# Tuning a nanobody against 6-phosphogluconate dehydrogenase

The target is the NAD(+)-dependent, decarboxylating 6-phosphogluconate dehydrogenase (gndA) of Haloferax volcanii: MQLGVIGLGRMGRIVVDRVLDAGHEVVAFDLSAEAVAAAADAGAEPADSVADLVDRLGDDKRIWLMVPAGDAVDATLDDLDPHLDGDDVVVDGGNSHFEESVRRAEACSAAYLDCGTSGGPAGAELGFSLMVGGPQWAYDELTPVFDAVATGPDGHGHMGDSGSGHYVKMVHNGVEYALMQAYGEGFELLAEGRYDLDLESVAKTWNNGAVIRSWLLELCEEAFREEGSDLGDVDDHVAGGSTGTWTVQEALEQEVPVPLIYQSLAERFGSRADDRFSRRLANRLRYGFGRHEVARKDD

The starting binder is a 127-residue nanobody: QVQLVETGGGLVQPGGSLRLSCTASGFTFSKYAMNWVRQAPGKGLEWLSAISWSGGSTYYADSVKGRFTISRDNAKNTLYLQMNSLQPDDTAVYFCARTTYKENPETGWSTYSFDYWGQGTQVTVSS

The two are predicted to dock like this:
Amino acid sequence: MQLGVIGLGRMGRIVVDRVLDAGHEVVAFDLSAEAVAAAADAGAEPADSVADLVDRLGDDKRIWLMVPAGDAVDATLDDLDPHLDGDDVVVDGGNSHFEESVRRAEACSAAYLDCGTSGGPAGAELGFSLMVGGPQWAYDELTPVFDAVATGPDGHGHMGDSGSGHYVKMVHNGVEYALMQAYGEGFELLAEGRYDLDLESVAKTWNNGAVIRSWLLELCEEAFREEGSDLGDVDDHVAGGSTGTWTVQEALEQEVPVPLIYQSLAERFGSRADDRFSRRLANRLRYGFGRHEVARKDD
Amino acid sequence: QVQLVETGGGLVQPGGSLRLSCTASGFTFSKYAMNWVRQAPGKGLEWLSAISWSGGSTYYADSVKGRFTISRDNAKNTLYLQMNSLQPDDTAVYFCARTTYKENPETGWSTYSFDYWGQGTQVTVSS
Repeated sequence: MQLGVIGLGRMGRIVVDRVLDAGHEVVAFDLSAEAVAAAADAGAEPADSVADLVDRLGDDKRIWLMVPAGDAVDATLDDLDPHLDGDDVVVDGGNSHFEESVRRAEACSAAYLDCGTSGGPAGAELGFSLMVGGPQWAYDELTPVFDAVATGPDGHGHMGDSGSGHYVKMVHNGVEYALMQAYGEGFELLAEGRYDLDLESVAKTWNNGAVIRSWLLELCEEAFREEGSDLGDVDDHVAGGSTGTWTVQEALEQEVPVPLIYQSLAERFGSRADDRFSRRLANRLRYGFGRHEVARKDD
Repeated sequence: QVQLVETGGGLVQPGGSLRLSCTASGFTFSKYAMNWVRQAPGKGLEWLSAISWSGGSTYYADSVKGRFTISRDNAKNTLYLQMNSLQPDDTAVYFCARTTYKENPETGWSTYSFDYWGQGTQVTVSS
């Protein structure tokens, strides 16, 4: 089939390349001329603008968006919408908040699919896991494209109504944060515990039959192989947190307790600060209450 | 060396118009999306408008839609902002900025960001 792809950053290029490799046709546009030229070198048909992309597509347009979340999605939809009707389908494959996806689905002249995309840069080789929300008929129409972009036939699924795709992806990221923290704590205990262990070997053994096996654990094995059991000079600053924050906010609104996800987000925020006011106060209170010696900065 | 130089700012009465220009050098202008951003006194940066590398797609913040028009002339390496129906709260320093991708190294996802900025031009709207 013919697919329009708008947004040709790293993830958008993976979509283009996989769809082309499956024998589909791609019309590609991006704000960057270099990104368009690179997609054209890979076999996509370049477009000069959103209007040009639409003109190159046939009837019943199928358009995949991989633009940054936020205003860029709305701006792209505003540019597209005069050219769309109810027989067209737009896939938002980006990282939008699910409430924005609901709003966009209501406003869009085309059928709108919110597609949570998991797998990161490894999706180039392995394919993605795709969590898709919106009209069933539109999901069904795009199955050949989802087959190409996903890791396999079971690597994509229709989650439910509009917003459910980005919602399920958001929750997946919350769970991912908790798992990363749990693995991190477990391996730290092993590294600093009473035995001298080869952590690559531990991760490998766990990932071959233990109930906690996972792709994350496979990445732990790889990290220990490449960096050593002490992780070399890998820094302890952990960036990110937007989708983890959204998960916690939603859990609070729904009054669903997610304490492990809460704590993992807090640990991530704490990793970014060395001089915590709360700890300075707690330290000072030890002197005021118990007359303990107070550690001062530069001690 | 990438340079962006804004001109065309000045004092204008409410309801008036100005046309800002941004002359680019040190890079292939026609390969990059470009932006206008402003900073009012004592406030943060406010993105106003973007234009695709070809000029074929334009984008506007709600605060300026219908009043401002972004355009470019790739032959002259120049970006423009036509500002109409100016009001006192449009008083600001106006910058042109070049779009780049900023990749989140943790996730691999990209965002749009600005890697080069002009020095800005002052626009003052008052009677």

The site centres on the target's Gly7–Met11 and Phe29–Ala33 stretches, flanked by Asp48, Asp79 and a patch around Met66 and Gly94. All three of the nanobody's binding loops, CDR1 to CDR3, reach it. Every structure and outcome here comes from computation, not measurement.

Numbering runs sequentially along each chain, and residues belong to the binder unless marked as the target's. Each design is built on and compared with the best so far, called the parent.

1. What does p.Tyr101Arg/p.Ser110Val do in CDR3? It is predicted to diminish binding, so the parent stays. Tyr101 rests against target Gly9 and Asp30 and hydrogen-bonds to the latter, whereas arginine bonds to the backbone of target Leu8. Val110 picks up target Gly9, but Lys31 loses its backbone bond to target Ala33, among other losses. Giving up target Asp30 may be part of the cost.

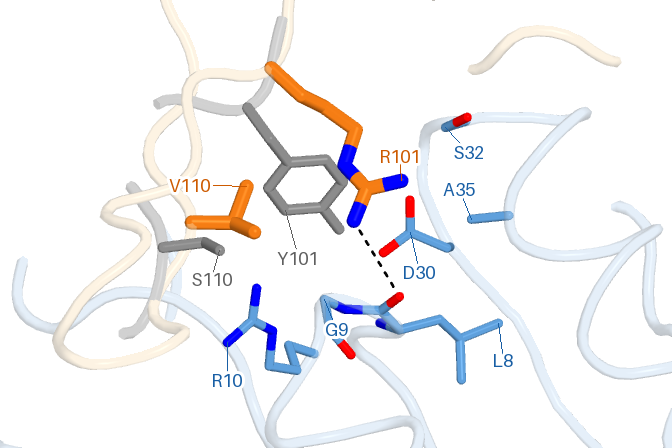
Substitutions p.Tyr101Arg/p.Ser110Val, with old side chains gray, new ones orange, and target residues including Leu8, Gly9 and Asp30 blue. Here and below, any dashes link polar atoms that lie close in one sampled model; the description keeps to bonds found in a majority of the models.

2. How does p.Trp109Tyr/p.Thr111Tyr/p.Tyr116Ser fare? Predicted binding hardly moves, and these CDR3 changes are dropped. Like tryptophan, Tyr109 lies against target Met11, Met66 and Gly94. It trades target Thr117 for Asn95 and adds a hydrogen bond to the backbone of target Gly93, so either ring seems to fit. Position 111 only grazes the target, and 116 stays clear.

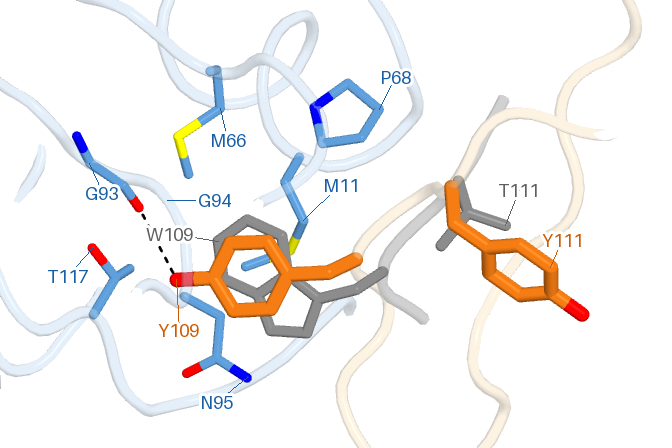
Substitutions p.Trp109Tyr/p.Thr111Tyr with target Met11, Met66, Pro68 and Gly93.

3. What about p.Glu106Lys/p.Trp109Tyr/p.Ser110Arg? This combination is predicted to boost binding and becomes the parent. Where Ser110 only skims the surface, arginine lies along target Gly9 and forms a salt bridge with target Asp30, although Tyr101 loses its packing against both. Tyr109 repeats its backbone bond, and Lys106 makes only faint contact. The new charge pair is a plausible contributor, but it is not tested alone.

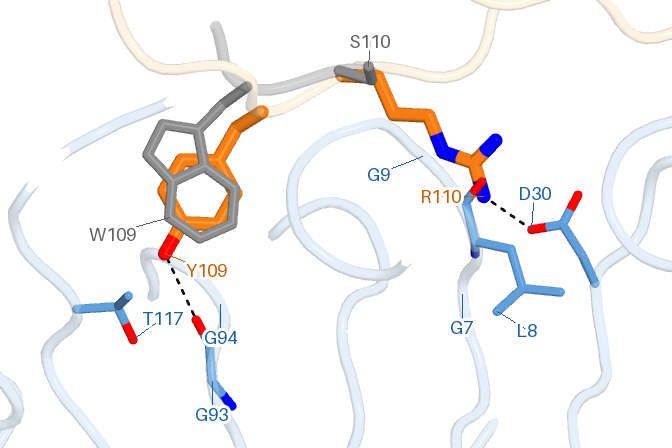
Substitutions p.Trp109Tyr/p.Ser110Arg with target Gly9, Asp30 and Gly93.

4. What follows from p.Lys31Gln/p.Thr107Met/p.Thr111Asn? Binding is predicted to diminish sharply, and the design is discarded. In the parent, CDR1's Lys31 holds target Ala33, while Thr107 and Thr111 in CDR3 brush the surface near target Gly120 and Pro68, respectively. The variant cannot be placed reliably on the target, so its contacts cannot tell us which substitution is responsible.

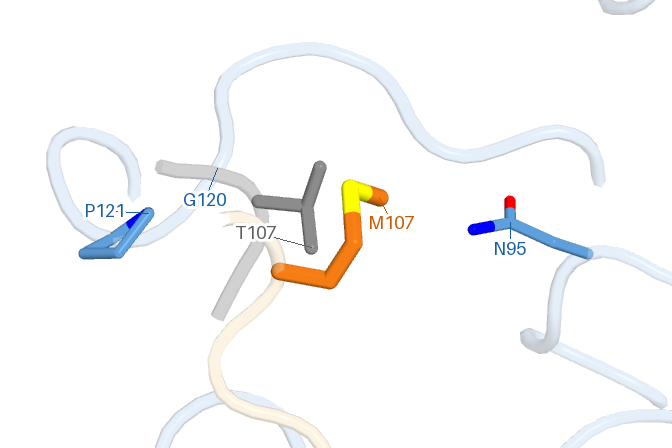
Substitution p.Thr107Met with target Asn95, Gly120 and Pro121.

5. Where does p.Ala50Leu/p.Lys106Glu/p.Arg110Glu lead? It is predicted to diminish binding, leaving the parent in place. Leu50 in CDR2 reaches target Leu31, which alanine does not. Glu110 bonds to the backbone of target Arg10 but forfeits the salt bridge to target Asp30, and framework Lys65 loses its own to target Asp78. Placing an acid near target Asp30 is probably unfavorable.

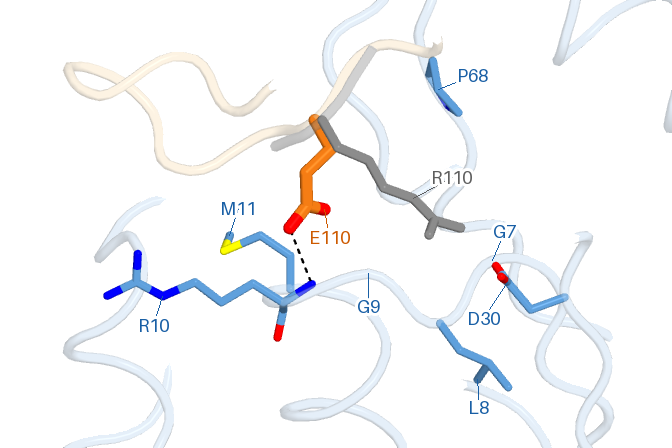
Substitution p.Arg110Glu with target Gly9, Arg10 and Asp30.

6. And p.Ala50Leu/p.Lys106Glu/p.Arg110Val? A predicted boost in binding makes this the new parent. Leu50 again meets target Leu31, Val110 settles against target Pro68, and Tyr101 regains its packing with target Asp30. Only position 110 differs from design 5, so valine suits this spot better than glutamate. The salt bridges from positions 65 and 110 are both gone, suggesting that nonpolar contact can make up for them.

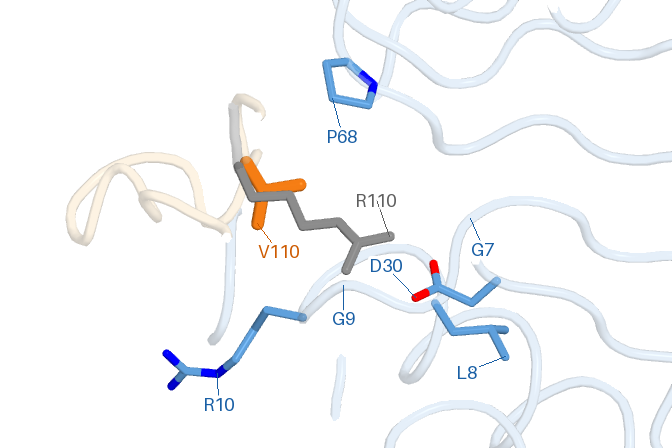
Substitution p.Arg110Val with target Gly9, Asp30 and Pro68.

7. What comes of p.Tyr59Trp/p.Ser113Thr/p.Tyr116Val? Modelled binding is about level, and the parent stands. In CDR2, Trp59 keeps tyrosine's contacts with target Ala75 and Asp79, adds a bond to the former's backbone and reaches target Leu31. However, Leu50 loses that leucine, and Ser57 and Tyr101 lose hydrogen bonds, so the changes may cancel. Positions 113 and 116 lie off the interface.

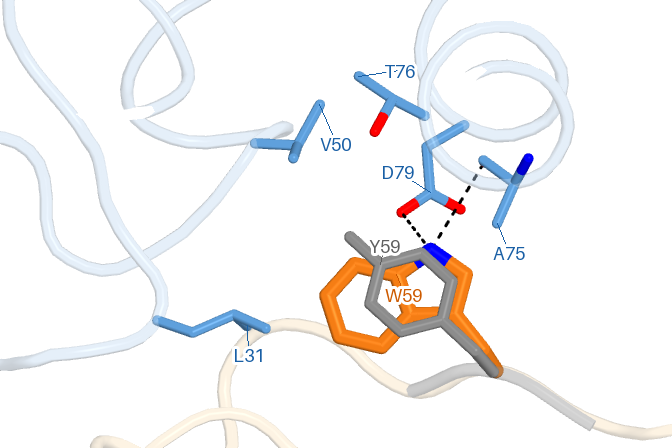
Substitution p.Tyr59Trp with target Leu31, Ala75 and Asp79.

8. How does p.Thr107Tyr/p.Ser113Thr/p.Tyr116Val compare? It is predicted to diminish binding greatly and is set aside. Tyr107 makes only glancing contact, as threonine does, while nearby Tyr109 loses target Met11 and its bond to target Gly93. The other two substitutions also appear in design 7 without evident harm, so the bulky ring at 107 is the likely cause, perhaps by displacing the loop.

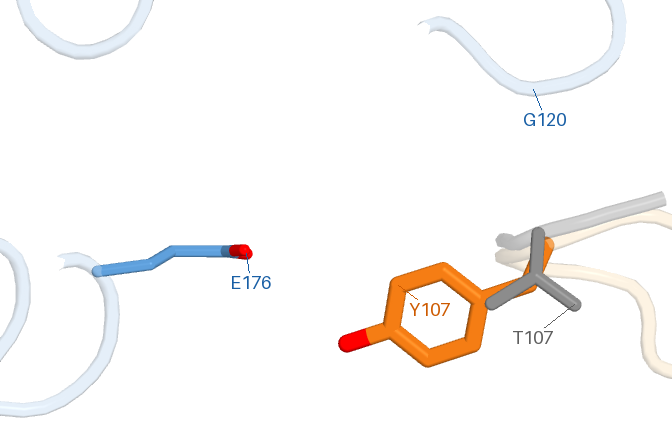
Substitution p.Thr107Tyr with target Gly120 and Glu176.

9. What is the effect of p.Thr58Lys/p.Tyr116Val? Predicted binding is essentially unchanged, and neither is kept. Position 58 in CDR2 and position 116 in CDR3 form no lasting contact with the target before or after, so the added positive charge apparently finds no partner.

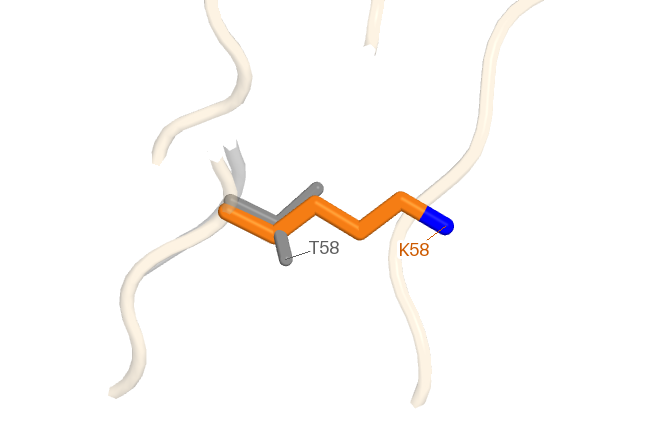
Substitution p.Thr58Lys, with no target residue near enough to draw.

10. What does p.Thr99Leu do by itself? It is predicted to boost binding slightly and is carried forward. Threonine at this CDR3 position does not engage the target, but the longer, nonpolar leucine reaches target Leu31. More complete burial of that hydrophobic side chain is the likely benefit.

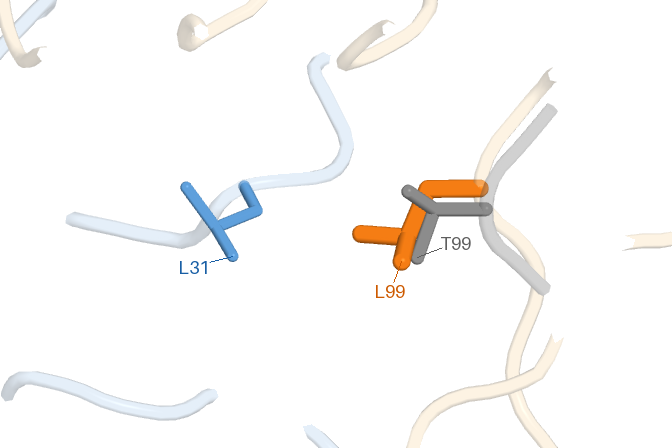
Substitution p.Thr99Leu with target Leu31.

11. What happens with p.Tyr59Trp/p.Tyr101Phe/p.Val110Arg? Computed binding stays much the same, so the parent remains. Arg110 restores the salt bridge to target Asp30, while Phe101, lacking a hydroxyl, loses the hydrogen bond there and sits only loosely. Trp59 again reaches target Leu31 as Leu50 loses it, and Lys31's backbone bond to target Ala33 disappears. Gains and losses seem to balance.

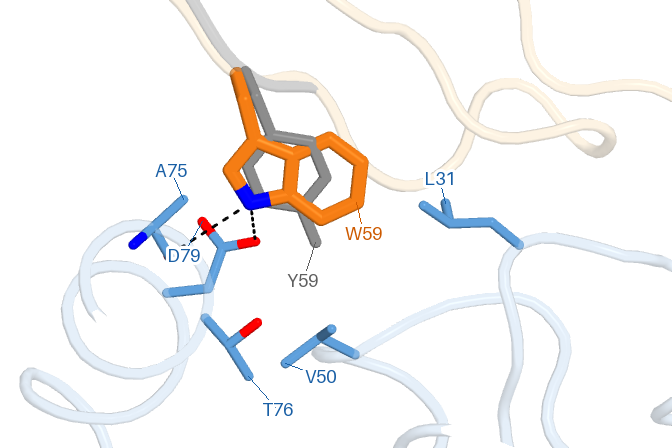
Substitution p.Tyr59Trp beside target Leu31, Ala75 and Asp79.

12. How does p.Ser30Arg/p.Leu99Thr/p.Tyr116Val turn out? The prediction is diminished binding, and nothing is retained. Arg30 in CDR1 merely grazes target Ala33, as serine does, and Val116 stays clear. Thr99 gives up target Leu31, while Ser54 and Tyr101 lose packing with target Asp48 and Ser32, respectively. Removing Leu99 probably explains part of the decline.

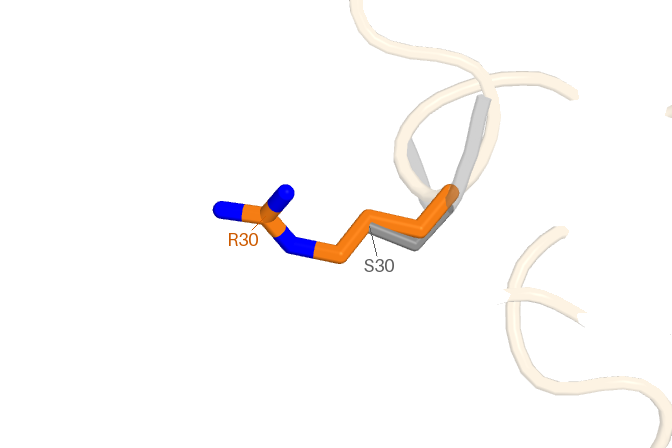
Substitution p.Ser30Arg, with no target residue within drawing range.

13. And p.Leu99Thr/p.Lys102Thr? This pair is predicted to diminish binding slightly, so the parent holds. Neither lysine nor threonine at CDR3 position 102 engages the target, and the contact between position 99 and target Leu31 vanishes again. The result mirrors design 10, supporting a modest contribution from leucine.

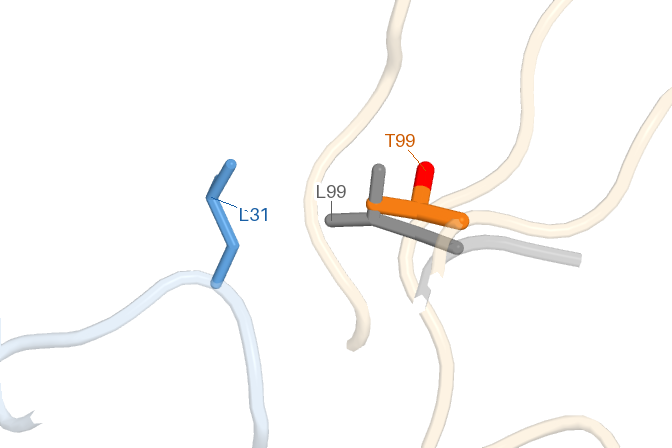
Substitution p.Leu99Thr with target Leu31.

14. What does p.Ala33Ser/p.Tyr101Phe/p.Val110Arg bring? A slight boost in binding is predicted, and it becomes the parent. Ser33 in CDR1 keeps alanine's contact with target Leu31 and adds a hydrogen bond to its backbone. Phe101 leaves target Asp30 to lie against target Leu31 and Ser32, while Arg110 pairs with the acid. Trp53 gains target Phe29, though Lys31 loses its backbone bond. Design 11 shares both CDR3 changes, so having Ser33, keeping Tyr59, or both may make the difference.

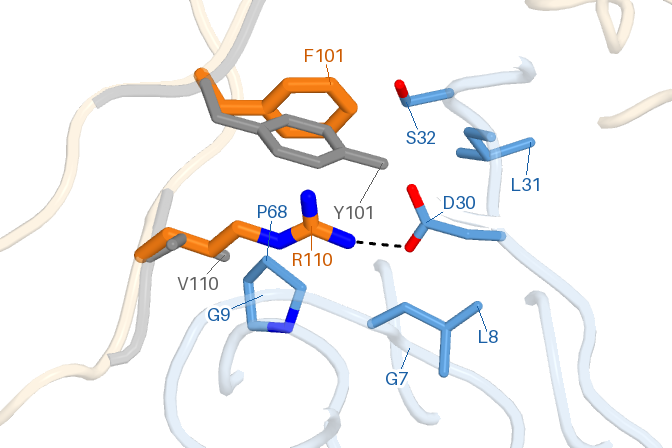
Substitutions p.Tyr101Phe/p.Val110Arg with target Gly9, Asp30, Leu31 and Ser32.

15. Where does p.Ser33Ala/p.Tyr109Trp/p.Ser113Thr land? It roughly ties the parent in predicted binding and is not adopted. The hydrogen bonds to the backbones of target Leu31 and Gly93 go, yet Trp109 covers the same methionine-lined patch as tyrosine, and Thr113 remains uninvolved. Neither bond looks essential, although the larger ring could be compensating.

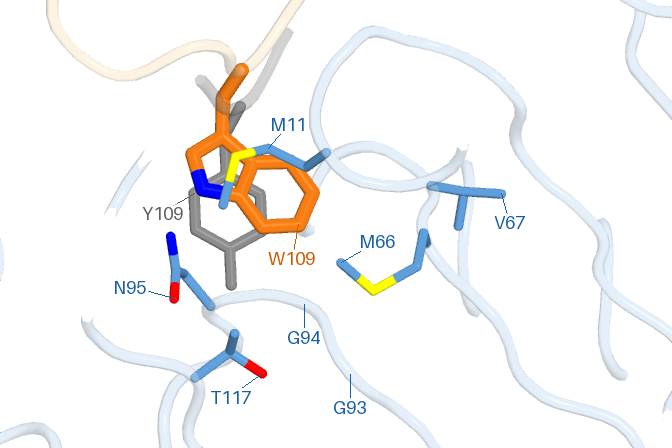
Substitution p.Tyr109Trp with target Met11, Met66, Gly93 and Gly94.

16. What about p.Trp53Arg/p.Arg110Val? It is predicted to diminish binding severely, and the parent is kept. Trp53 in CDR2 spreads across target Phe29, Leu31, Ser32, Ala33, Val36 and Asp48 and bonds to the backbone of target Asp30, whose side chain pairs with Arg110. The variant has no dependable placement. Since earlier parents tolerate Val110, the likelier cause is exchanging a broad ring for a flexible, charged chain at 53.

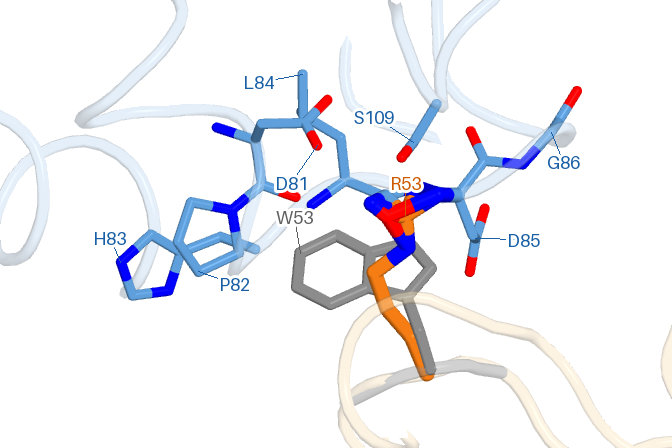
Substitution p.Trp53Arg, with the old binder overlaid on the new pose near target Asp81, His83 and Asp85.

17. How does p.Ser113Thr/p.Tyr116Val fare? Binding is predicted to hold steady, and the parent is unchanged. Neither CDR3 position engages the target with either side chain. The pair's neutrality here strengthens the inference that Tyr107 drives the loss in design 8.

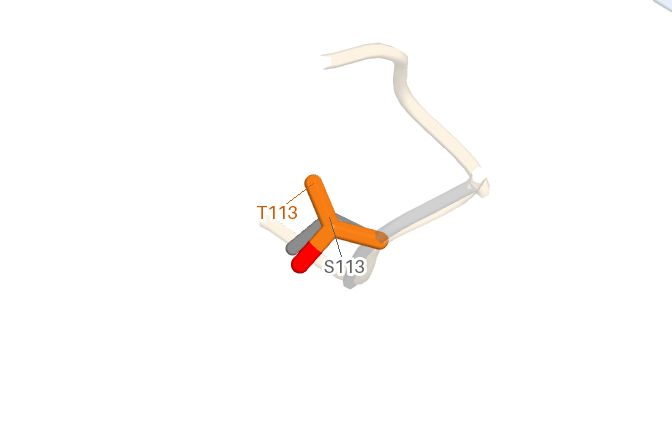
Substitution p.Ser113Thr, with no target residue close enough to show.

The best overall is design 14, which carries p.Ala33Ser/p.Ala50Leu/p.Thr99Leu/p.Tyr101Phe/p.Trp109Tyr/p.Ser110Arg relative to the start. Together these are predicted to boost binding greatly, and the interface is modelled with confidence.

Its sequence is: QVQLVETGGGLVQPGGSLRLSCTASGFTFSKYSMNWVRQAPGKGLEWLSLISWSGGSTYYADSVKGRFTISRDNAKNTLYLQMNSLQPDDTAVYFCARLTFKENPETGYRTYSFDYWGQGTQVTVSS

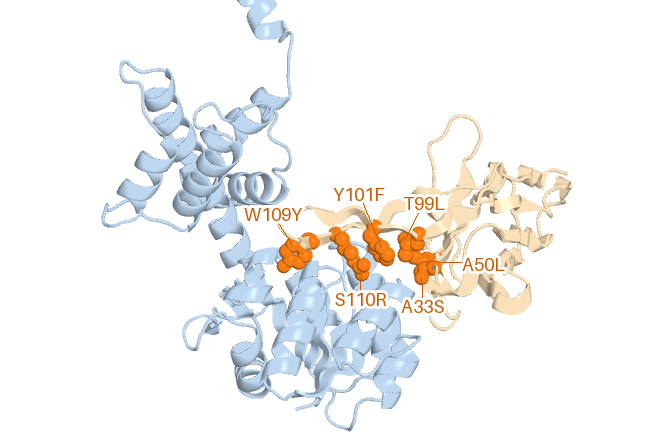
The final complex, with the target pale blue, the binder pale orange and side chains that differ from the start as orange spheres.

The predictions favor a binder that surrounds target Leu31 with nonpolar side chains: leucines at 50 and 99, and rings at 53, 101 and 112, with a small residue at 33. They also favor a side-chain partner for target Asp30, which every parent supplies through Tyr101, Arg110 or both. Position 109 takes either tyrosine or tryptophan against target Met11 and Met66.

Polar contacts complete the modelled interface. Glu103 pairs with target Arg10, Ser54 bonds to the backbone of target Asp48, and Ser57 and Tyr59 bond to target Asp79.

The predictions argue against glutamate at 110 and, less directly because other substitutions accompany them, against arginine at 53 or 101 and bulky residues at 107. The substitutions tried at 58, 113 and 116, away from the target, offer no evident gain.